Nanobody mutations against an anti-sigma factor antagonist

The target is an anti-sigma factor antagonist from Propionibacteriales.

Target sequence: MNELAEVEAADLDNVRVVRVSGEIDLSNAHDVLESIGEAVRSGATAIVVDLSGVTFLDSSGISMLFRLHERIGYSRQELRLVVPLASPIRRVLELTRISDVIPLHESLDG

Starting nanobody, numbered sequentially along the chain: EVQLLESGGGEVQPGGSLRLSCAASGFTYEVLIQSWYRQAPGKQREWVSTITKDGTIYYAESVKGRFTISRDNAKNTLYLQMSSLRAEDTAVYYCARNLKRKTGGRIKLSRVWGQGTLVTVKP

The predicted pose of the binder on its target:
């Protein structure tokens, strides 16, 4: 029973897109945060964290996203999240009101 | 492919001691955290202890002072020294590793579980 989370990054103009896939819970939330941090390019004006591949997210994952927002704010960069409407984690993110602090988008279009 | 194999389980009297081992074999990835879990009959798997990459150690409250986690990086082996064993410690014990592989800008985070070793503390 192997759980797999993956972090992958690419540049789109001045935007750094960091895609995360898999499951995020207490057992790996810290490691996911650090891996996203490794993938963030300090010269980018905006960071998009694409959560379209994330299939499970608990309170530890939510806390991780808030900590990520804090870290990116210290770098004077902008953070946006991509969470499709059909995503299994959409409901959890809406209930936490994370969109009050981090913009949520349905896709990378924008 | 990494495989974990626990050993050292068995029957023991209350108050007794056992040392569990978890040997890793197969393809090597960067090891992040290593943990012990246990599952008693009819219960959910519960966390027991963790050692982080930098050597910081954590224990569940129910085992503090009685269990000691350690590792031997040269032998690729994780240990759990159990002492002052109680009937409620009876369970199948599992080791787990969180692993990291970085290839071409892609970071893969995985968790591998062992098969388990049974510890029985006689009533």
């Amino acid at each position: 029973m192997n759980e797999l989370a993956e972090v992958e990054a690419a540049d789109l103009d001045n935007v750094r897109v960091v895609r995360v896939s898999g499951e995020i819970d207490l057992s790996n939330a810290h490691d996911v945060l650090e891996s996203i941090g490794e993938a963030v390019r300090s010269g980018a004006t905006a960071i998009v964290v694409d959560l379209s591949g994330v299939t499970f997210l608990d309170s530890s994952g939510i806390s991780m996203l808030f900590r990520l927002h804090e870290r990116i704010g210290y770098s004077r960069q902008e953070l946006r999240l991509v969470v499709p409407l059909a995503s299994p984690i959409r409901r959890v993110l809406e209930l936490t009101r994370i969109s009050d602090v981090i913009p949520l988008h349905e896709s990378l279009d924008g | 492919e990494v495989q974990l194999l626990e050993s050292g389980g068995g029957e023991v009297q209350p108050g007794g001691s056992l040392r569990l081992s978890c040997a890793a074999s197969g393809f090597t990835y960067e090891v992040l955290i290593q943990s012990w879990y246990r599952q008693a009959p009819g219960k959910q798997r519960e966390w027991v202890s963790t050692i982080t990459k930098d050597g910081t150690i954590y224990y569940a409250e129910s085992v503090k002072g009685r269990f000691t986690i350690s590792r031997d990086n040269a032998k690729n082996t994780l240990y759990l020294q159990m002492s002052s064993l109680r009937a409620e410690d009876t369970a199948v014990y599992y080791c787990a590793r969180n692993l990291k592989r970085k290839t071409g800008g892609r970071i893969k985070l995985s968790r591998v579980w062992g098969q388990g070793t049974l510890v029985t503390v006689k009533p």

All structures and binding changes here are computed predictions, not measurements.

Q: Binder N98 hydrogen-bonds to the backbone of target S27, and binder R106 forms salt bridges with target E6 and E8. Do the CDR3 mutations N98Q+R106T make a better or a worse binder?

A: A worse predicted binder. No reliable pose emerges, so neither mutation can be singled out.

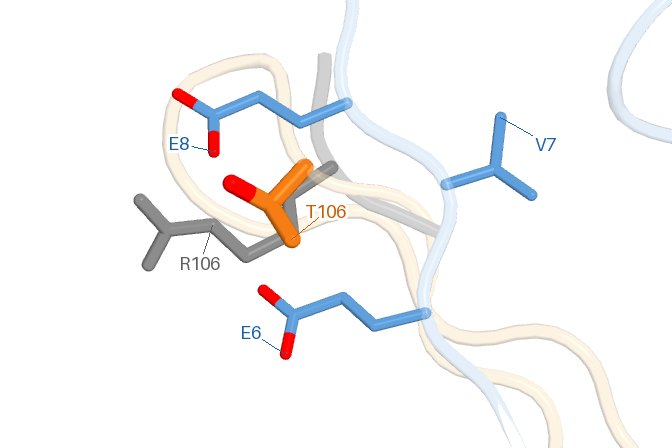
R106T is shown with the old side chain in gray, the new one in orange, and target E6, V7 and E8 in blue. Throughout, dashed lines are the polar contacts of just the one model drawn; only those that persist from model to model count as bonds in the text.

Q: How does predicted affinity change with N98Y, which replaces the asparagine bonded to target S27?

A: Predicted affinity falls. The pose is uncertain, but a bulky ring may fit poorly where a short amide reaches the target backbone.

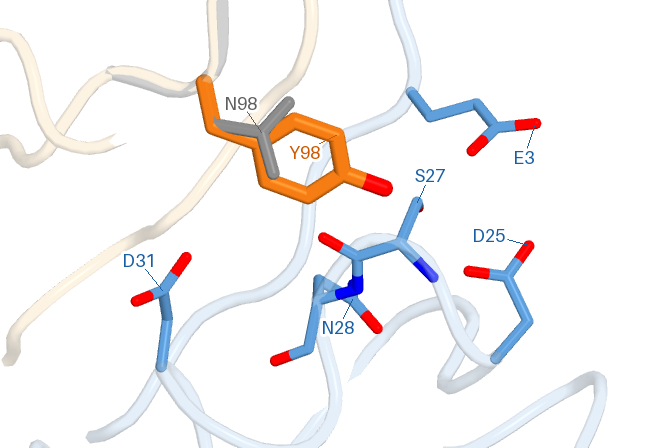
N98Y is overlaid on the earlier pose, near target S27, N28 and D31.

Q: Binder R106 salt-bridges target E6 and E8. Binder R111, also in CDR3, holds target E3 by a backbone hydrogen bond and a salt bridge, and hydrogen-bonds to target S27. Is R106H+R111H predicted to improve on the running best?

A: No, a step backward, with no dependable pose. Shorter, mostly neutral histidines probably pair less well with these glutamates.

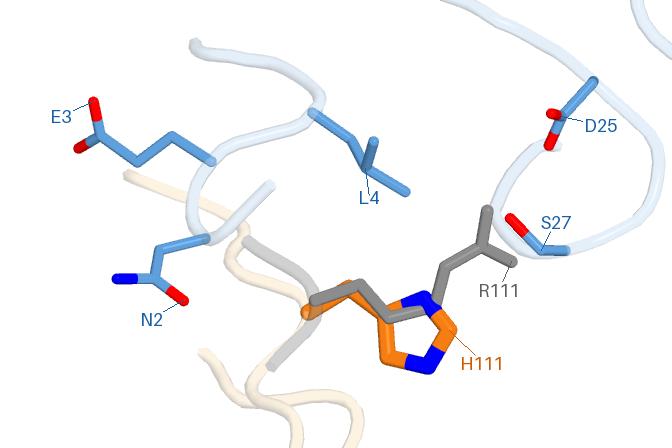
R111H is shown near target E3 and S27.

Q: In CDR3, I107 pairs its backbone with target V7 and rests against target V7 and S35. Does I107P make a better or a worse binder?

A: A worse binder, by prediction. Its placement is unresolved, but proline lacks a backbone NH and likely disrupts pairing with the target strand.

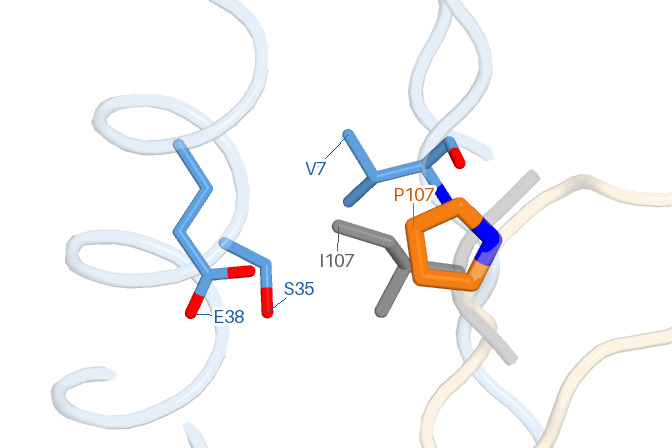
I107P is overlaid on the earlier pose, beside target V7, S35 and E38.

Q: What happens to predicted affinity when I107L alters that same contact with target V7 and S35?

A: Predicted affinity falls. Leucine keeps the hydrophobicity but moves the branch point, so shape may matter, though there is no trustworthy pose to check.

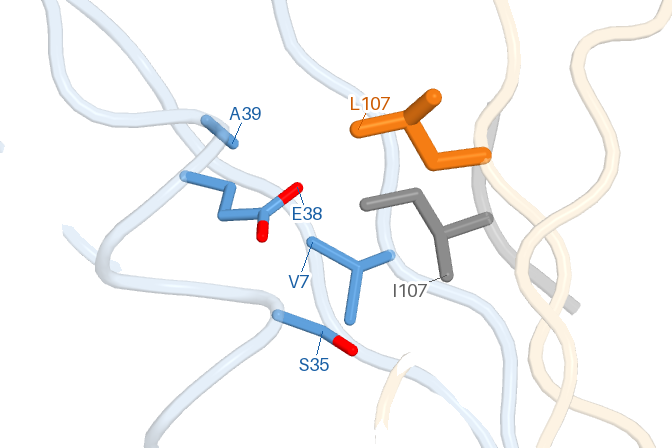
I107L is shown with target V7, S35, E38 and A39.

Q: G105 in CDR3 only grazes target V7, E8 and A9. Is G105L predicted to improve on the running best?

A: Yes, an improvement, and it is carried forward. L105 lies against target A9 and makes a backbone hydrogen bond with it, which probably extends the strand pairing. Binder Y29 now meets target M1, and binder I107 trades its packing against target V7 for E38.

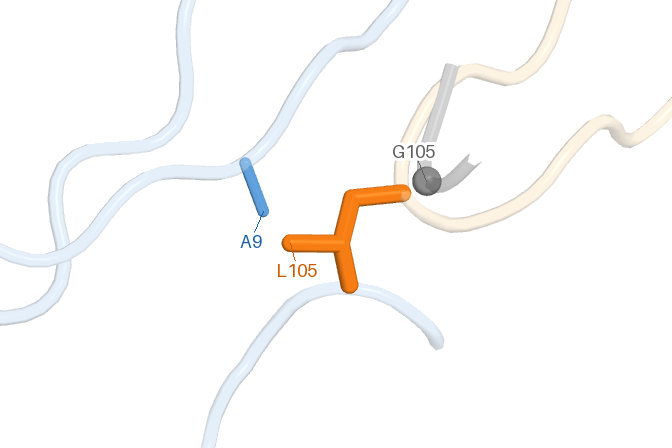
G105L is shown beside target A9.

Q: I33 in CDR1 hardly reaches target S27. Does I33Q make a better or a worse binder?

A: A better predicted binder, so the running best becomes G105L+I33Q. Q33 hydrogen-bonds to the backbone of target S27, and binder N98 gains a hydrogen bond to target D31. An amide seems to suit this polar patch better than a hydrocarbon.

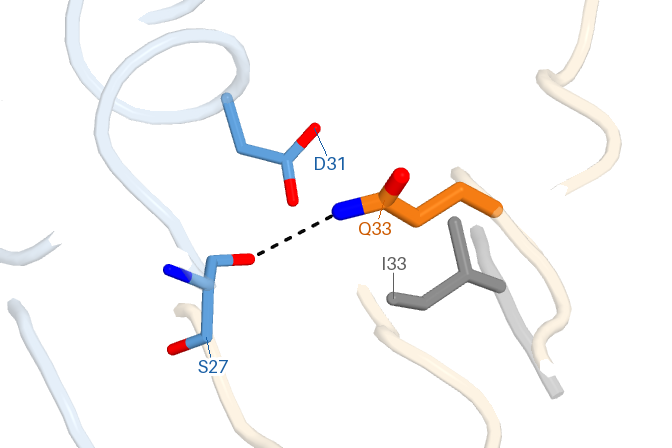
I33Q is shown with target S27 and D31.

Q: Binder R111 now makes a backbone hydrogen bond with target N2. How does R111Y change predicted affinity?

A: Predicted affinity falls. Y111 bonds to the backbone of target E3 instead and leans on target S27. Losing a positive charge near an acidic strand may matter, but the contacts do not settle it.

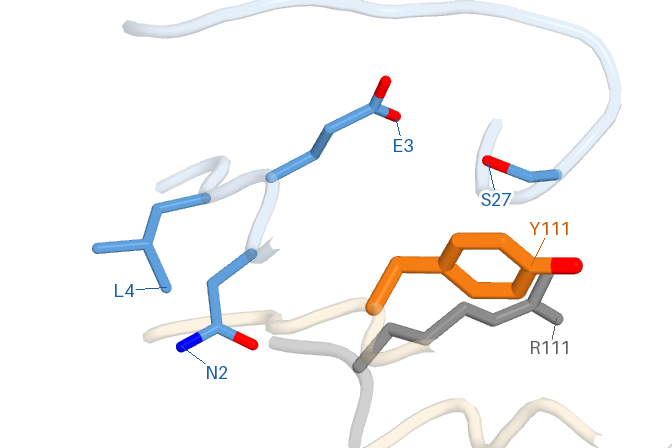
R111Y is shown with target N2, E3, L4 and S27.

Q: Binder I107 pairs with the backbone of target V7 and sits against S35 and E38 on the target helix. Is I107K predicted to improve on the running best?

A: No, a large step backward. No credible pose remains to explain it, but a positive charge near E38 is apparently not enough.

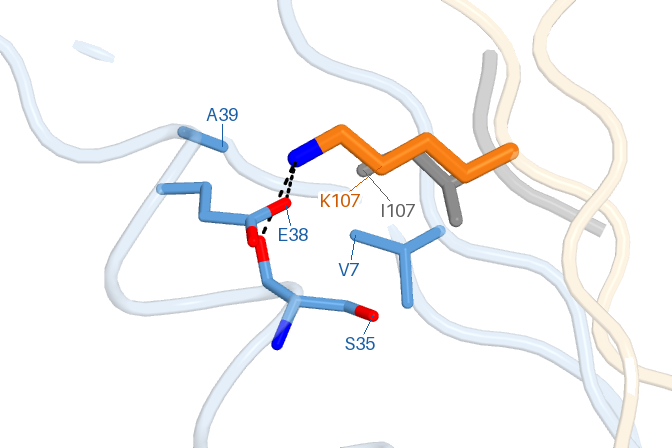
I107K is shown with target V7, S35, E38 and A39.

Q: Y29 in CDR1 touches target M1, while binder R106 salt-bridges target E6 and E8. Does Y29G+R106T make a better or a worse binder?

A: Neither; predicted binding stays comparable, and the pair is not kept. G29 has no stable contact, and T106 only rests against target E6. The ring and salt bridges seem dispensable here, although the two mutations could offset each other.

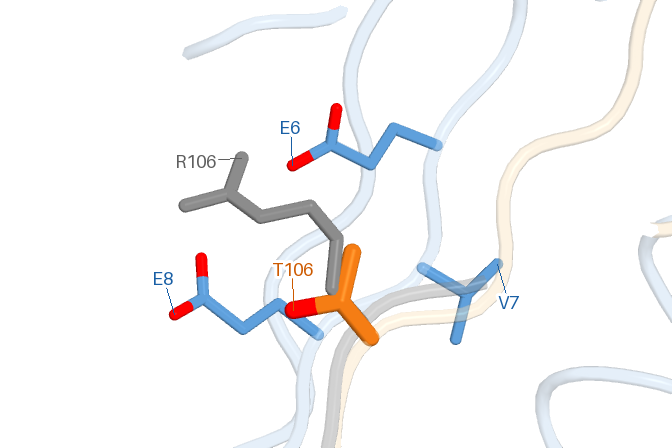
R106T is shown with target E6, V7 and E8.

Q: L109 in CDR3 pairs with the backbone of target L4 and A5 and nestles among target A5, D31 and V32. What does L109F do to predicted affinity?

A: Predicted affinity falls. F109 keeps those contacts and reaches target S35, but binder N98 loses its hydrogen bonds to target S27 and D31. The larger ring may push the neighbouring polar contacts apart.

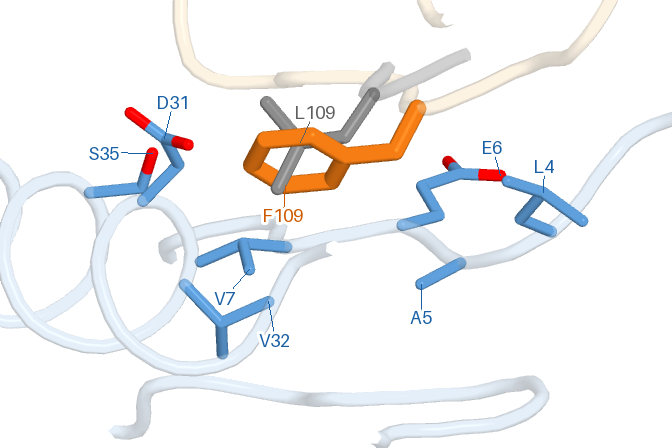
L109F is shown among target A5, D31, V32 and S35.

Q: Is I107R, replacing the isoleucine that bonds to target V7 and touches target S35 and E38, predicted to improve on the running best?

A: No, roughly equal, so isoleucine stays. R107 keeps those contacts, adds packing against target V7 and A39, and salt-bridges E38, while binder T52 meets target H30. However, binder K102 loses its own bridge to E38, binder E30 comes close to that like charge, and binder L109 loses contact with target D31. The gains and losses plausibly cancel.

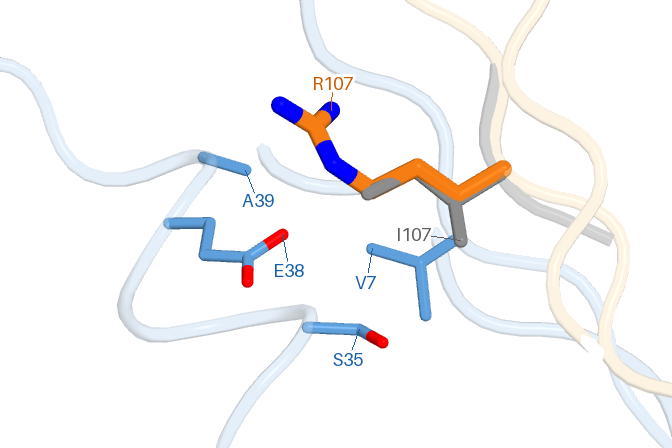
I107R is shown with target V7, S35, E38 and A39.

Q: Binder L109 sits among target A5, D31 and V32, and binder R111 bonds to the backbone of target N2. Does L109N+R111I make a better or a worse binder?

A: A far worse predicted binder. Both positions keep their backbone bonds. N109 hydrogen-bonds to target S35 but no longer packs against A5 or V32. I111 touches target L4 and S27, and binder K108 gains a salt bridge to target E3. Lost hydrophobic packing at 109 is a plausible cause, but this design cannot separate the mutations.

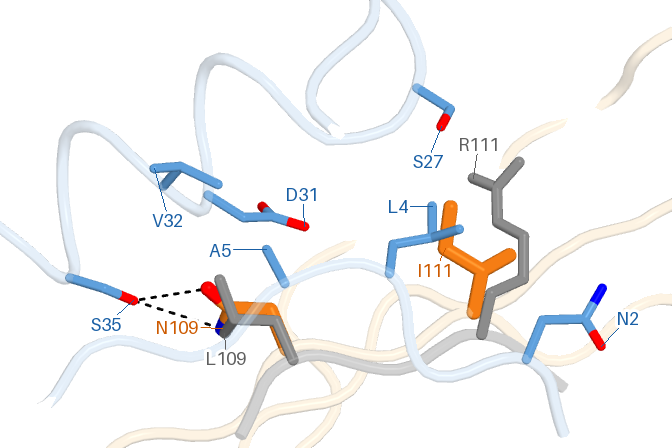
L109N+R111I is shown with target L4, A5, S27, V32 and S35.

Q: With G105L+I33Q in place, binder I107 lies against target S35 and E38. How does I107L change predicted affinity in this setting?

A: Predicted affinity falls sharply. L107 keeps the backbone bond to target V7 and touches V7 and S35, but not E38. Isoleucine and arginine both reach E38 in this background, so the fit against the helix may be what counts.

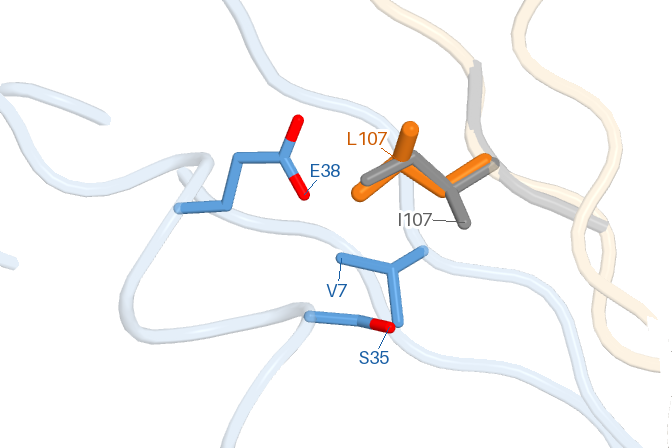
I107L is shown with target V7, S35 and E38.

Q: K102 in CDR3 forms a salt bridge with target E38. Is K102H predicted to improve on the running best?

A: No, a step backward. H102 only brushes E38, and binder L105 loses its packing against target A9. Histidine is probably too short and too weakly charged to hold the bridge.

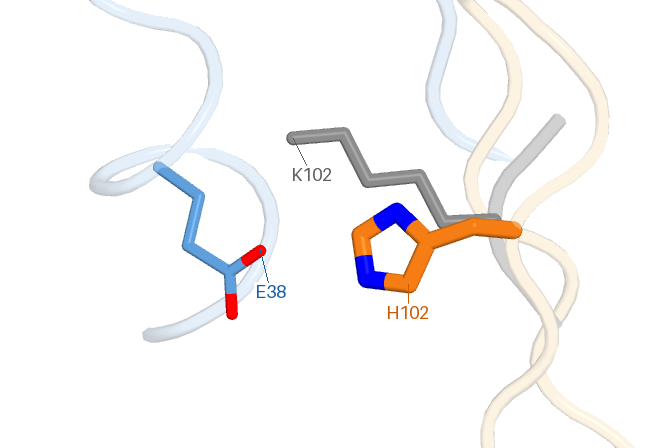
K102H is shown beside target E38.

Q: T52 in CDR2 has no consistent target contact, and S110 in CDR3 touches target M1 and E3. Does T52Y+S110Y make a better or a worse binder?

A: A far better predicted binder, and both mutations are kept. Y52 rests against target H30, while Y110 covers target M1, N2 and E3. The rings probably bury surface that the small side chains leave exposed, though their separate contributions are unknown.

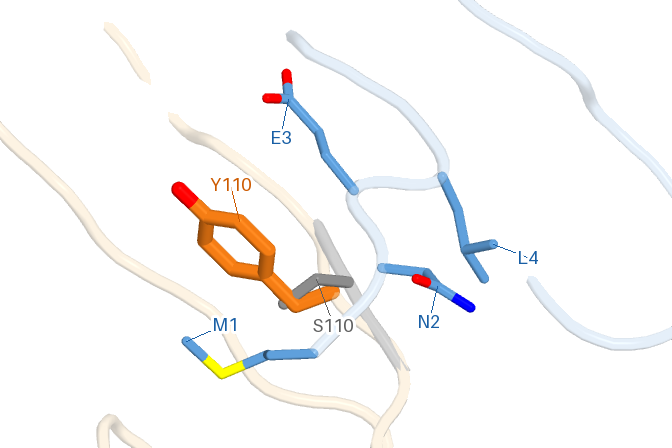
S110Y is shown with target M1, N2, E3 and L4.

The best design overall is I33Q+T52Y+G105L+S110Y. It has a confidently modelled interface and is predicted to bind far better than the start.

Final sequence: EVQLLESGGGEVQPGGSLRLSCAASGFTYEVLQQSWYRQAPGKQREWVSTIYKDGTIYYAESVKGRFTISRDNAKNTLYLQMSSLRAEDTAVYYCARNLKRKTGLRIKLYRVWGQGTLVTVKP

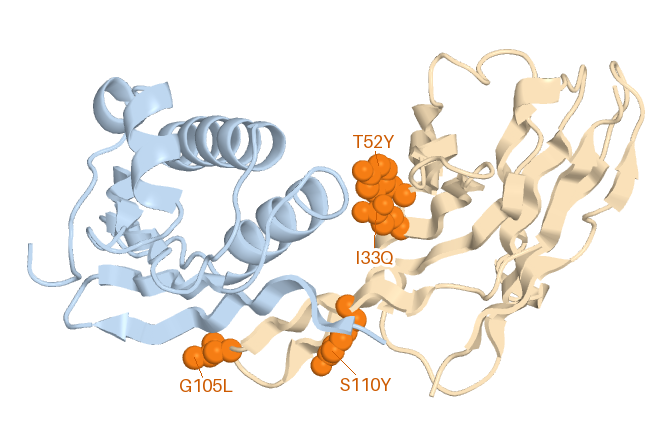
The final complex shows the target in pale blue and the binder in pale orange, with the mutated side chains as orange spheres.

The predictions favor a binder whose CDR3 runs along the target strand from N2 to A9, making backbone hydrogen bonds through binder positions 105, 107, 109 and 111. They prefer leucine at 105 against target A9, and leucine at 109 between strand and helix. At 107 they favor isoleucine, with arginine the only comparable replacement tried, and at 111 they favor keeping arginine.

Around that strand, they favor the binder amides Q33 and N98 facing target S27 and D31, and lysine at binder 102, which joins K100 in bridging to target E38. Tyrosines at binder 52 and 110, tested only together, cover target H30 and the N-terminus. The salt bridges of binder R106 appear less essential. In the binder, the predictions argue against proline, leucine or lysine at 107, tyrosine at 98 or 111, phenylalanine at 109, histidine at 102, and the pair L109N+R111I.